# Nanobody mutants against a Halosimplex heavy-metal-associated domain

The target was a heavy-metal-associated domain-containing protein from Halosimplex.

Target sequence: MPEHTIAVDGMTCANCERTVTSAVTCVAGVESVDADADAGTVSVECPEDVCPTVRDCIAGLGFDVPHED

Starting nanobody, numbered sequentially: QVQLQESGGGLVQAGGSLRLSCAASGRTSNIFMDGWFRQAPGKEREFVATIFVKTGSTYYTDSVKGRFTISRDNAKNTVYLQMNSLKPDDTAVYYCAAAALELADDGAYDAKDYWGQGTQVTVSS

Predicted complex (target, then binder):
Amino acid sequence: MPEHTIAVDGMTCANCERTVTSAVTCVAGVESVDADADAGTVSVECPEDVCPTVRDCIAGLGFDVPHED
Amino acid sequence: QVQLQESGGGLVQAGGSLRLSCAASGRTSNIFMDGWFRQAPGKEREFVATIFVKTGSTYYTDSVKGRFTISRDNAKNTVYLQMNSLKPDDTAVYYCAAAALELADDGAYDAKDYWGQGTQVTVSS
Repeated sequence: MPEHTIAVDGMTCANCERTVTSAVTCVAGVESVDADADAGTVSVECPEDVCPTVRDCIAGLGFDVPHED
Repeated sequence: QVQLQESGGGLVQAGGSLRLSCAASGRTSNIFMDGWFRQAPGKEREFVATIFVKTGSTYYTDSVKGRFTISRDNAKNTVYLQMNSLKPDDTAVYYCAAAALELADDGAYDAKDYWGQGTQVTVSS
């Protein structure tokens, strides 16, 4: 399962990491999630075609997910 | 804390249409994502469609793209799946699901999944 790293702004603490982790885990097709507030990233094991769903999940929680480019 | 009730299943001929509904009750204000899944006999449950409450963005499994539409009525807390151009391969029990953010003891929010009991859709040739 490929791993994808998504840049995420606005995660400020461990509670934000926990919320993001639990919500992204609810997305169908996601095998693992690692949210890292210090790095400003969320790493996800999922098929490539699930990545847009993961990005919208994180954005829907209120965090800023910059577009590629 | 959230209860989901599906309706709208039934028997339909290939090429026909059905509309499934999923009414949410209970503590529904924290639902952030709804979805539809299906399980055919002898197969694992598979993802069909999802909708995000805040953005309205939708996602579909490839086999239903262009034929199925997920939508949500936020005032009624009800999610719909419009199924057009039905095929025998669409025969399954359809489940609605909702994910809600729930406040944990330490002040963080955890996401929790809730599931309906399922509604049978049968597509005859």

All structures were computed, and every effect on binding was inferred from those models rather than measured.

## CDR2 and the neighbouring loops

The first mutant changed the binder's Phe52 to His, Lys54 to Ile and Asp113 to Thr. Phe52 had rested on the target's Thr53, Asp56 and Cys57, Lys54 on its Gly60, and Asp113 on its Cys26. Against the starting design, the initial reference, this was a far poorer predicted binder. No reliable complex emerged, though the smaller, more polar histidine may have covered the helix less well.

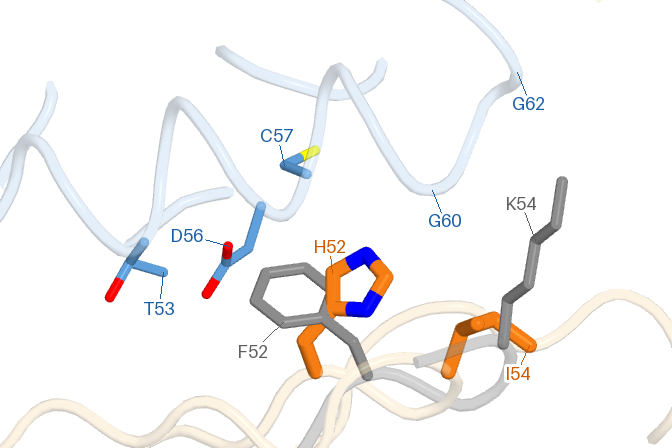
Phe52 to His and Lys54 to Ile near target Thr53, Asp56, Cys57 and Gly60, with old side chains gray, new ones orange and target residues blue. These views use one predicted model apiece and draw its polar contacts as dashes; the text counts only contacts that most of the models share.

Gly107 to Ala altered a CDR3 residue that only grazed the target's Asn15. The mutation was predicted to be tolerated, without benefit. The alanine found no lasting partner, although binder Phe32 reached target Leu61.

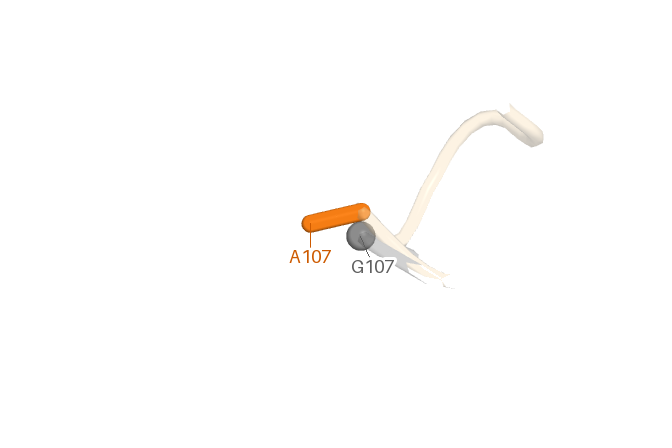
Gly107 to Ala, with no target residue near enough to draw.

Phe32 to Val, Phe52 to Tyr and Tyr59 to Gln came together. Phe32 had touched the target's Ala23, and Phe52 its Thr53, Asp56 and Cys57. Tyr59 had lain against target Pro52, Thr53 and Asp56, hydrogen-bonding to Asp56 and the Pro52 backbone. The mutant ranked far lower. Its placement was uncertain, possibly because so much aromatic surface was gone.

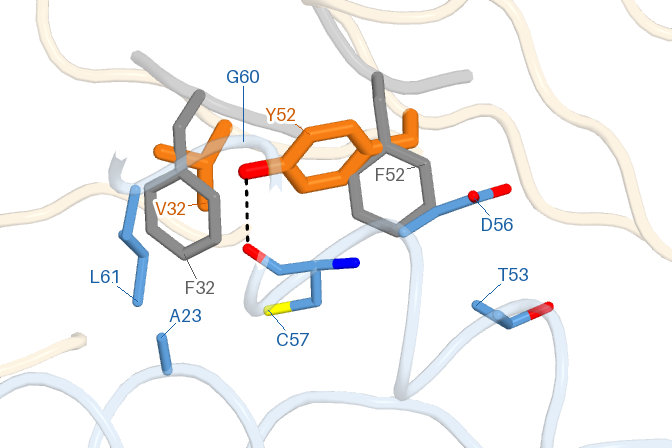
Phe52 to Tyr and Phe32 to Val among target Ala23, Thr53, Asp56, Cys57 and Leu61.

Another mutant combined Met33 to Tyr, Tyr59 to Trp and Ala99 to Trp. Met33 had contacted the target's Cys26 and Val27, Ala99 its Cys26, and Tyr59 its Pro52, Thr53 and Asp56. The predicted effect was negative. Positions 33 and 99 kept their partners, but Trp59 lay against target Asp49 without the tyrosine's hydrogen bonds. Binder Phe37 also left target Ala28, so the bulkier rings may have shifted the fit.

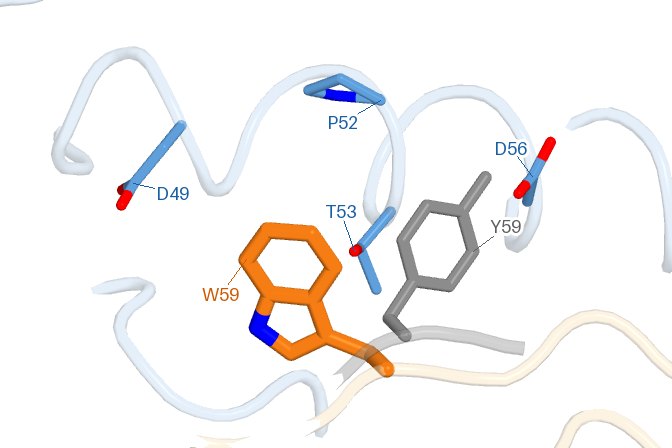
Tyr59 to Trp beside target Asp49, Pro52, Thr53 and Asp56.

## CDR3 and the flanking contacts

Tyr109 to Thr replaced a CDR3 residue whose backbone hydrogen-bonded to the target's Thr19. The mutant ranked level with the reference. The bond survived, as befits one made by the main chain.

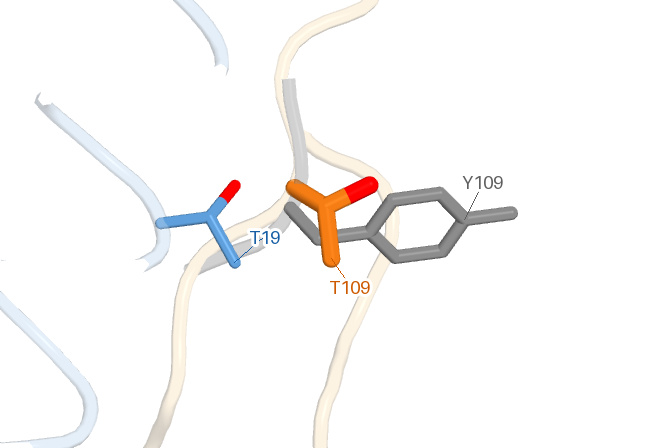
Tyr109 to Thr next to target Thr19.

Tyr109 to Asn put an amide at the same backbone contact. Its predicted effect was neutral. The bond to target Thr19 persisted, and the amide added no contact.

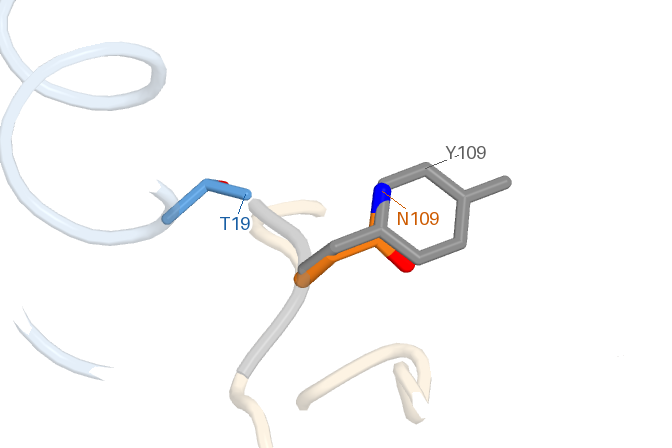
Tyr109 to Asn next to target Thr19.

Met33 to Ser, Ser57 to Leu and Tyr59 to Leu were made together. Met33 had covered the target's Cys26 and Val27, while Ser57 and Tyr59 had both hydrogen-bonded to its Asp56. The combination was predicted to be severely damaging. No dependable binding position was found. Leucine cannot donate a side-chain hydrogen bond, so leaving that carboxylate without its partners was one plausible cause.

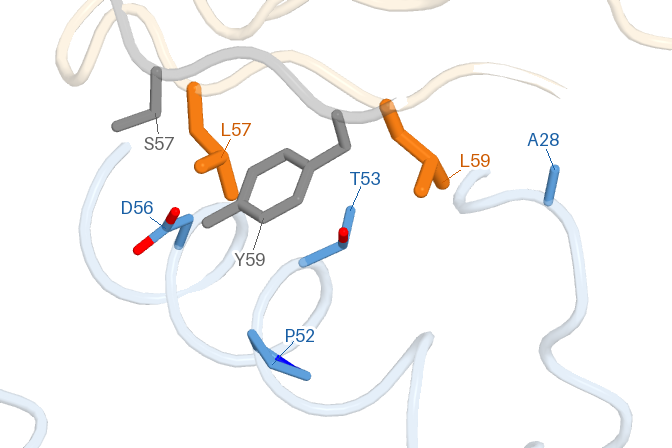
Tyr59 to Leu and Ser57 to Leu with target Ala28, Pro52, Thr53 and Asp56.

The next mutant carried Lys54 to Arg, Ala99 to Arg and Ala108 to Glu. Lys54 had touched the target's Gly60, Ala99 its Cys26, and Ala108 its Asn15 and Arg18. These mutations were expected to hurt greatly. The complex could not be modelled with confidence, perhaps because long charged side chains did not fit where the alanines had sat.

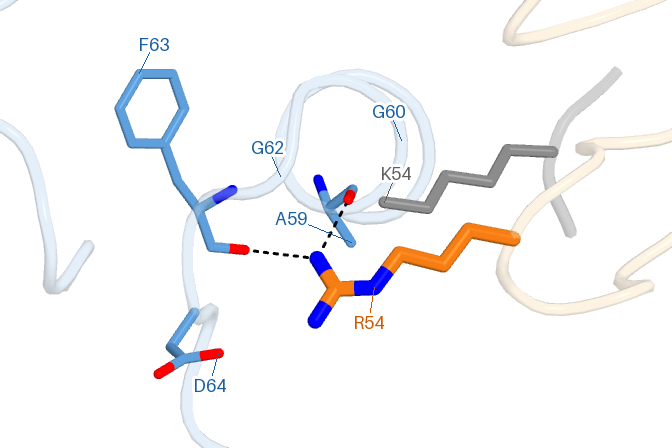
Lys54 to Arg near target Ala59, Gly60, Gly62, Phe63 and Asp64.

Tyr109 to Val introduced a branched, nonpolar side chain at the backbone link to target Thr19. The ranking hardly moved. Valine kept the bond and also leaned on Thr19, while binder Ala108 lost touch with target Asn15.

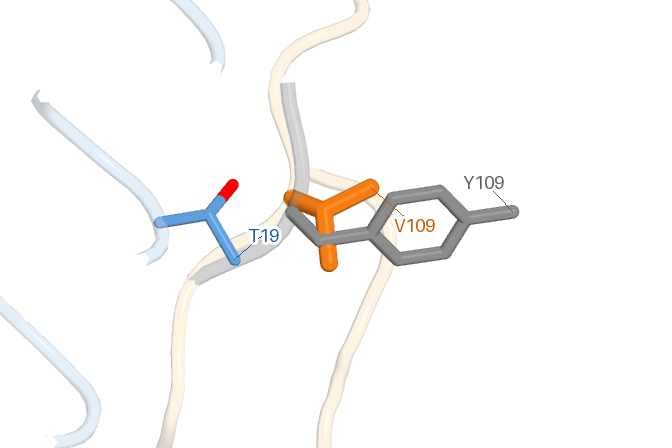
Tyr109 to Val next to target Thr19.

Ala104 to Ser, Asp110 to Glu and Asp113 to Lys all fell in CDR3. Ala104 had brushed the target's Arg18, Asp110 had formed a salt bridge with it, and Asp113 had rested on target Cys26. This mutant was a better predicted binder and became the reference. Ser104 remained marginal, Glu110 kept the salt bridge, and Lys113 added a hydrogen bond to the Cys26 backbone. Binder Phe32 also reached target Leu61. A lysine amine suits a free carbonyl at a helix end, which may explain the gain, but no mutation was tested alone.

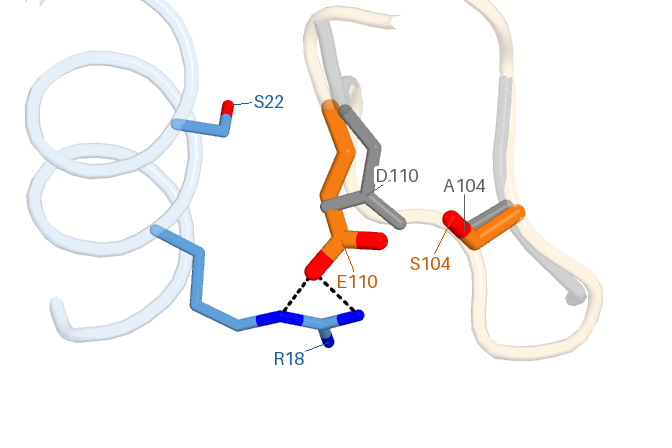
Asp110 to Glu and Ala104 to Ser near target Arg18 and Ser22.

## The two target helices

Phe52 to Leu, Tyr59 to Lys and Ala111 to Tyr were applied to the new reference. Both aromatics had lain on the target helix bearing Thr53 and Asp56. Ala111 had sat against target Ser22 and Ala23 on the other helix, its backbone bonded to Ser22. The predicted effect was strongly negative. No trustworthy arrangement resulted, and either the lost rings or crowding at position 111 could have been responsible.

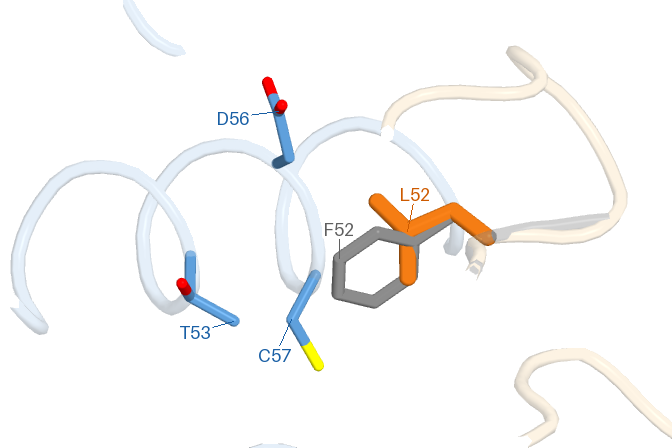
Phe52 to Leu, superimposed on the reference's pose, with target Thr53, Asp56 and Cys57.

Phe52 to Trp, Ser57 to Pro and Tyr59 to Phe changed three binder residues that met the target's Asp56, the latter two through hydrogen bonds. The mutant ranked far below the reference. Trp52 kept target Asp56 and Cys57 but lost Thr53, Pro57 merely touched Asp56, and Phe59 moved to target Asp49 and Val50. The missing hydroxyls probably mattered, since hydrogen bonds are what compensate a carboxylate for being covered.

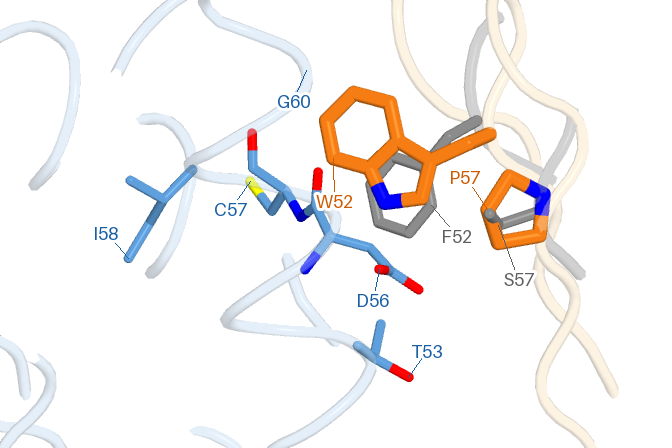
Phe52 to Trp and Ser57 to Pro along target Thr53, Asp56, Cys57 and Gly60.

Gly107 to Thr revisited the residue that skimmed the target's Asn15. It was expected neither to help nor to hurt. Thr107 gained a backbone hydrogen bond to Asn15, and binder Asp105 replaced Asp106 in a salt bridge with target Arg18. The loop apparently rearranged without net benefit.

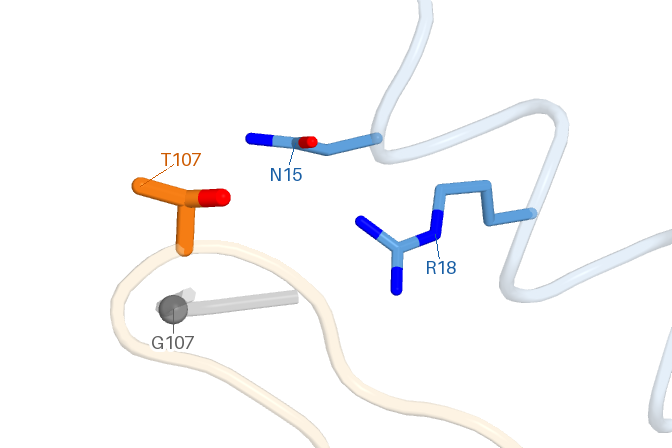
Gly107 to Thr beside target Asn15 and Arg18.

Thr55 to Ile altered a CDR2 residue with no persistent target contact. The mutation was predicted to be advantageous and was carried into the reference. Ile55 settled against target Asp56, while binder Lys54 left target Gly60. The larger nonpolar side chain likely extended the packing on this helix while sparing the hydrogen bonds to Asp56.

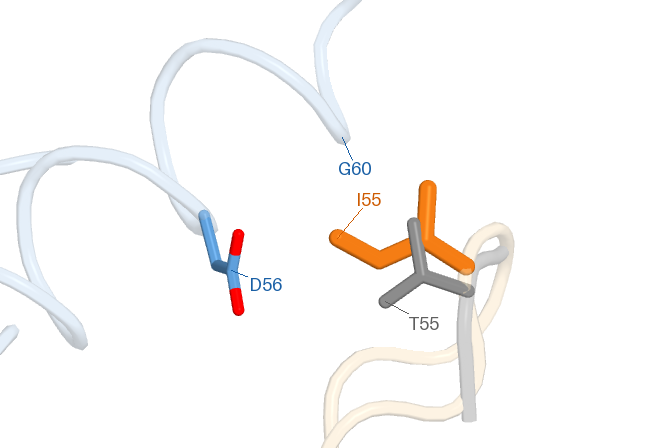
Thr55 to Ile near target Asp56 and Gly60.

Tyr59 to Lys was then joined by Leu101 to Pro and Ser104 to Asn. Tyr59 had engaged the target's Pro52, Thr53 and Asp56, Leu101 had spanned its Thr19 and Leu61, and Ser104 had grazed its Arg18. The result was a much poorer predicted binder. Lys59 touched Thr53 and formed a salt bridge with Asp56 but lost Pro52, Pro101 made no stable contact, and Asn104 stayed marginal. The new charge pair apparently could not make up for the lost packing and hydrogen bonds.

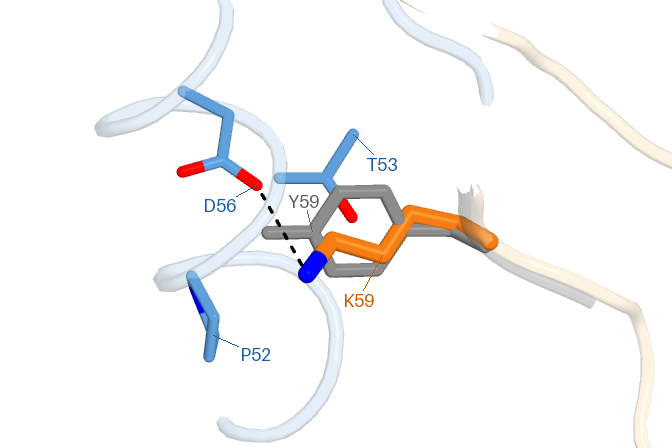
Tyr59 to Lys facing target Pro52, Thr53 and Asp56.

## The backbone contact at Thr19

Tyr109 to Gln placed a longer amide on the residue bonded to target Thr19. The mutant ranked about the same as the reference. The backbone bond held, although binder Leu101 no longer touched Thr19.

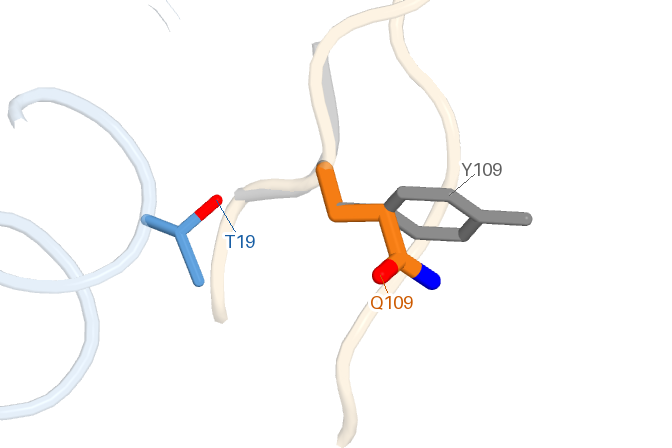
Tyr109 to Gln next to target Thr19.

Tyr109 to Ala trimmed the side chain at that same contact to a methyl group. This was predicted to be tolerated, with no gain. The bond to target Thr19 again remained, suggesting that the ring contributed little.

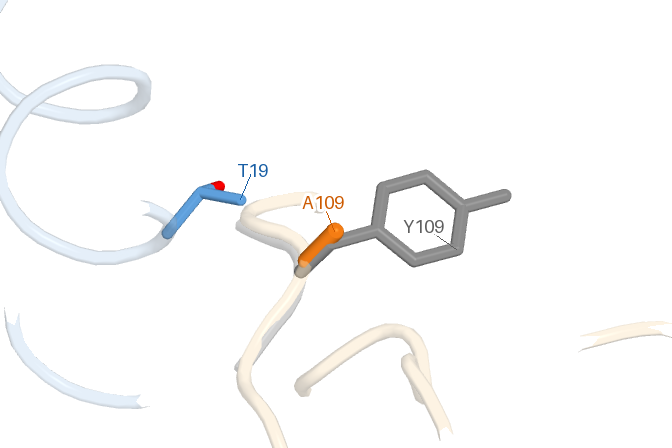
Tyr109 to Ala next to target Thr19.

## What the target wants from a binder

The best design carried Thr55 to Ile, Ala104 to Ser, Asp110 to Glu and Asp113 to Lys. It was a far better predicted binder than the start, with a confidently modelled interface.

Final sequence: QVQLQESGGGLVQAGGSLRLSCAASGRTSNIFMDGWFRQAPGKEREFVATIFVKIGSTYYTDSVKGRFTISRDNAKNTVYLQMNSLKPDDTAVYYCAAAALELSDDGAYEAKKYWGQGTQVTVSS

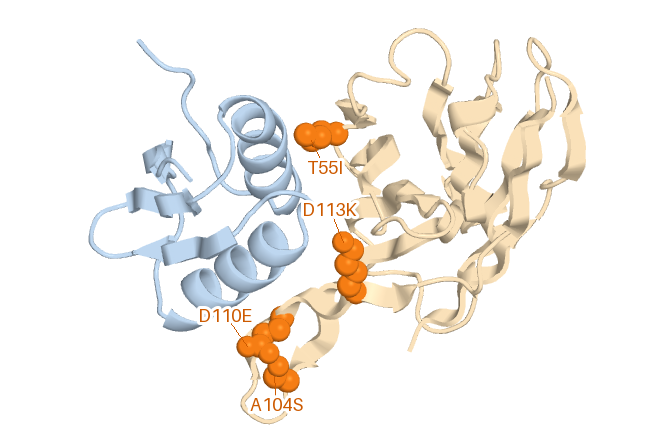
The final complex, with the target pale blue, the binder pale orange and the mutated side chains as orange spheres.

On the target helix around Asp56, the predictions favored binder Phe52 and Ile55 for packing, Ser57 as a hydrogen-bond donor, and Tyr59 for both roles. Every mutant that replaced Phe52 or Tyr59 ranked lower, though each carried other mutations too.

On the other helix, they favored acidic binder residues at 106 and 110 facing target Arg18, and Lys113 at the target's Cys26 backbone. Binder Phe32, Met33 and Leu101 supplied nonpolar contacts, with Phe37 and Phe47 covering target Ala28. Positions 107 and 109 accepted every side chain tried, without gain.

The predictions argued against removing the hydroxyls around target Asp56 and, less certainly because the mutations were grouped, against shrinking the nonpolar contacts or putting large side chains in place of binder Ala99, Ala108 and Ala111.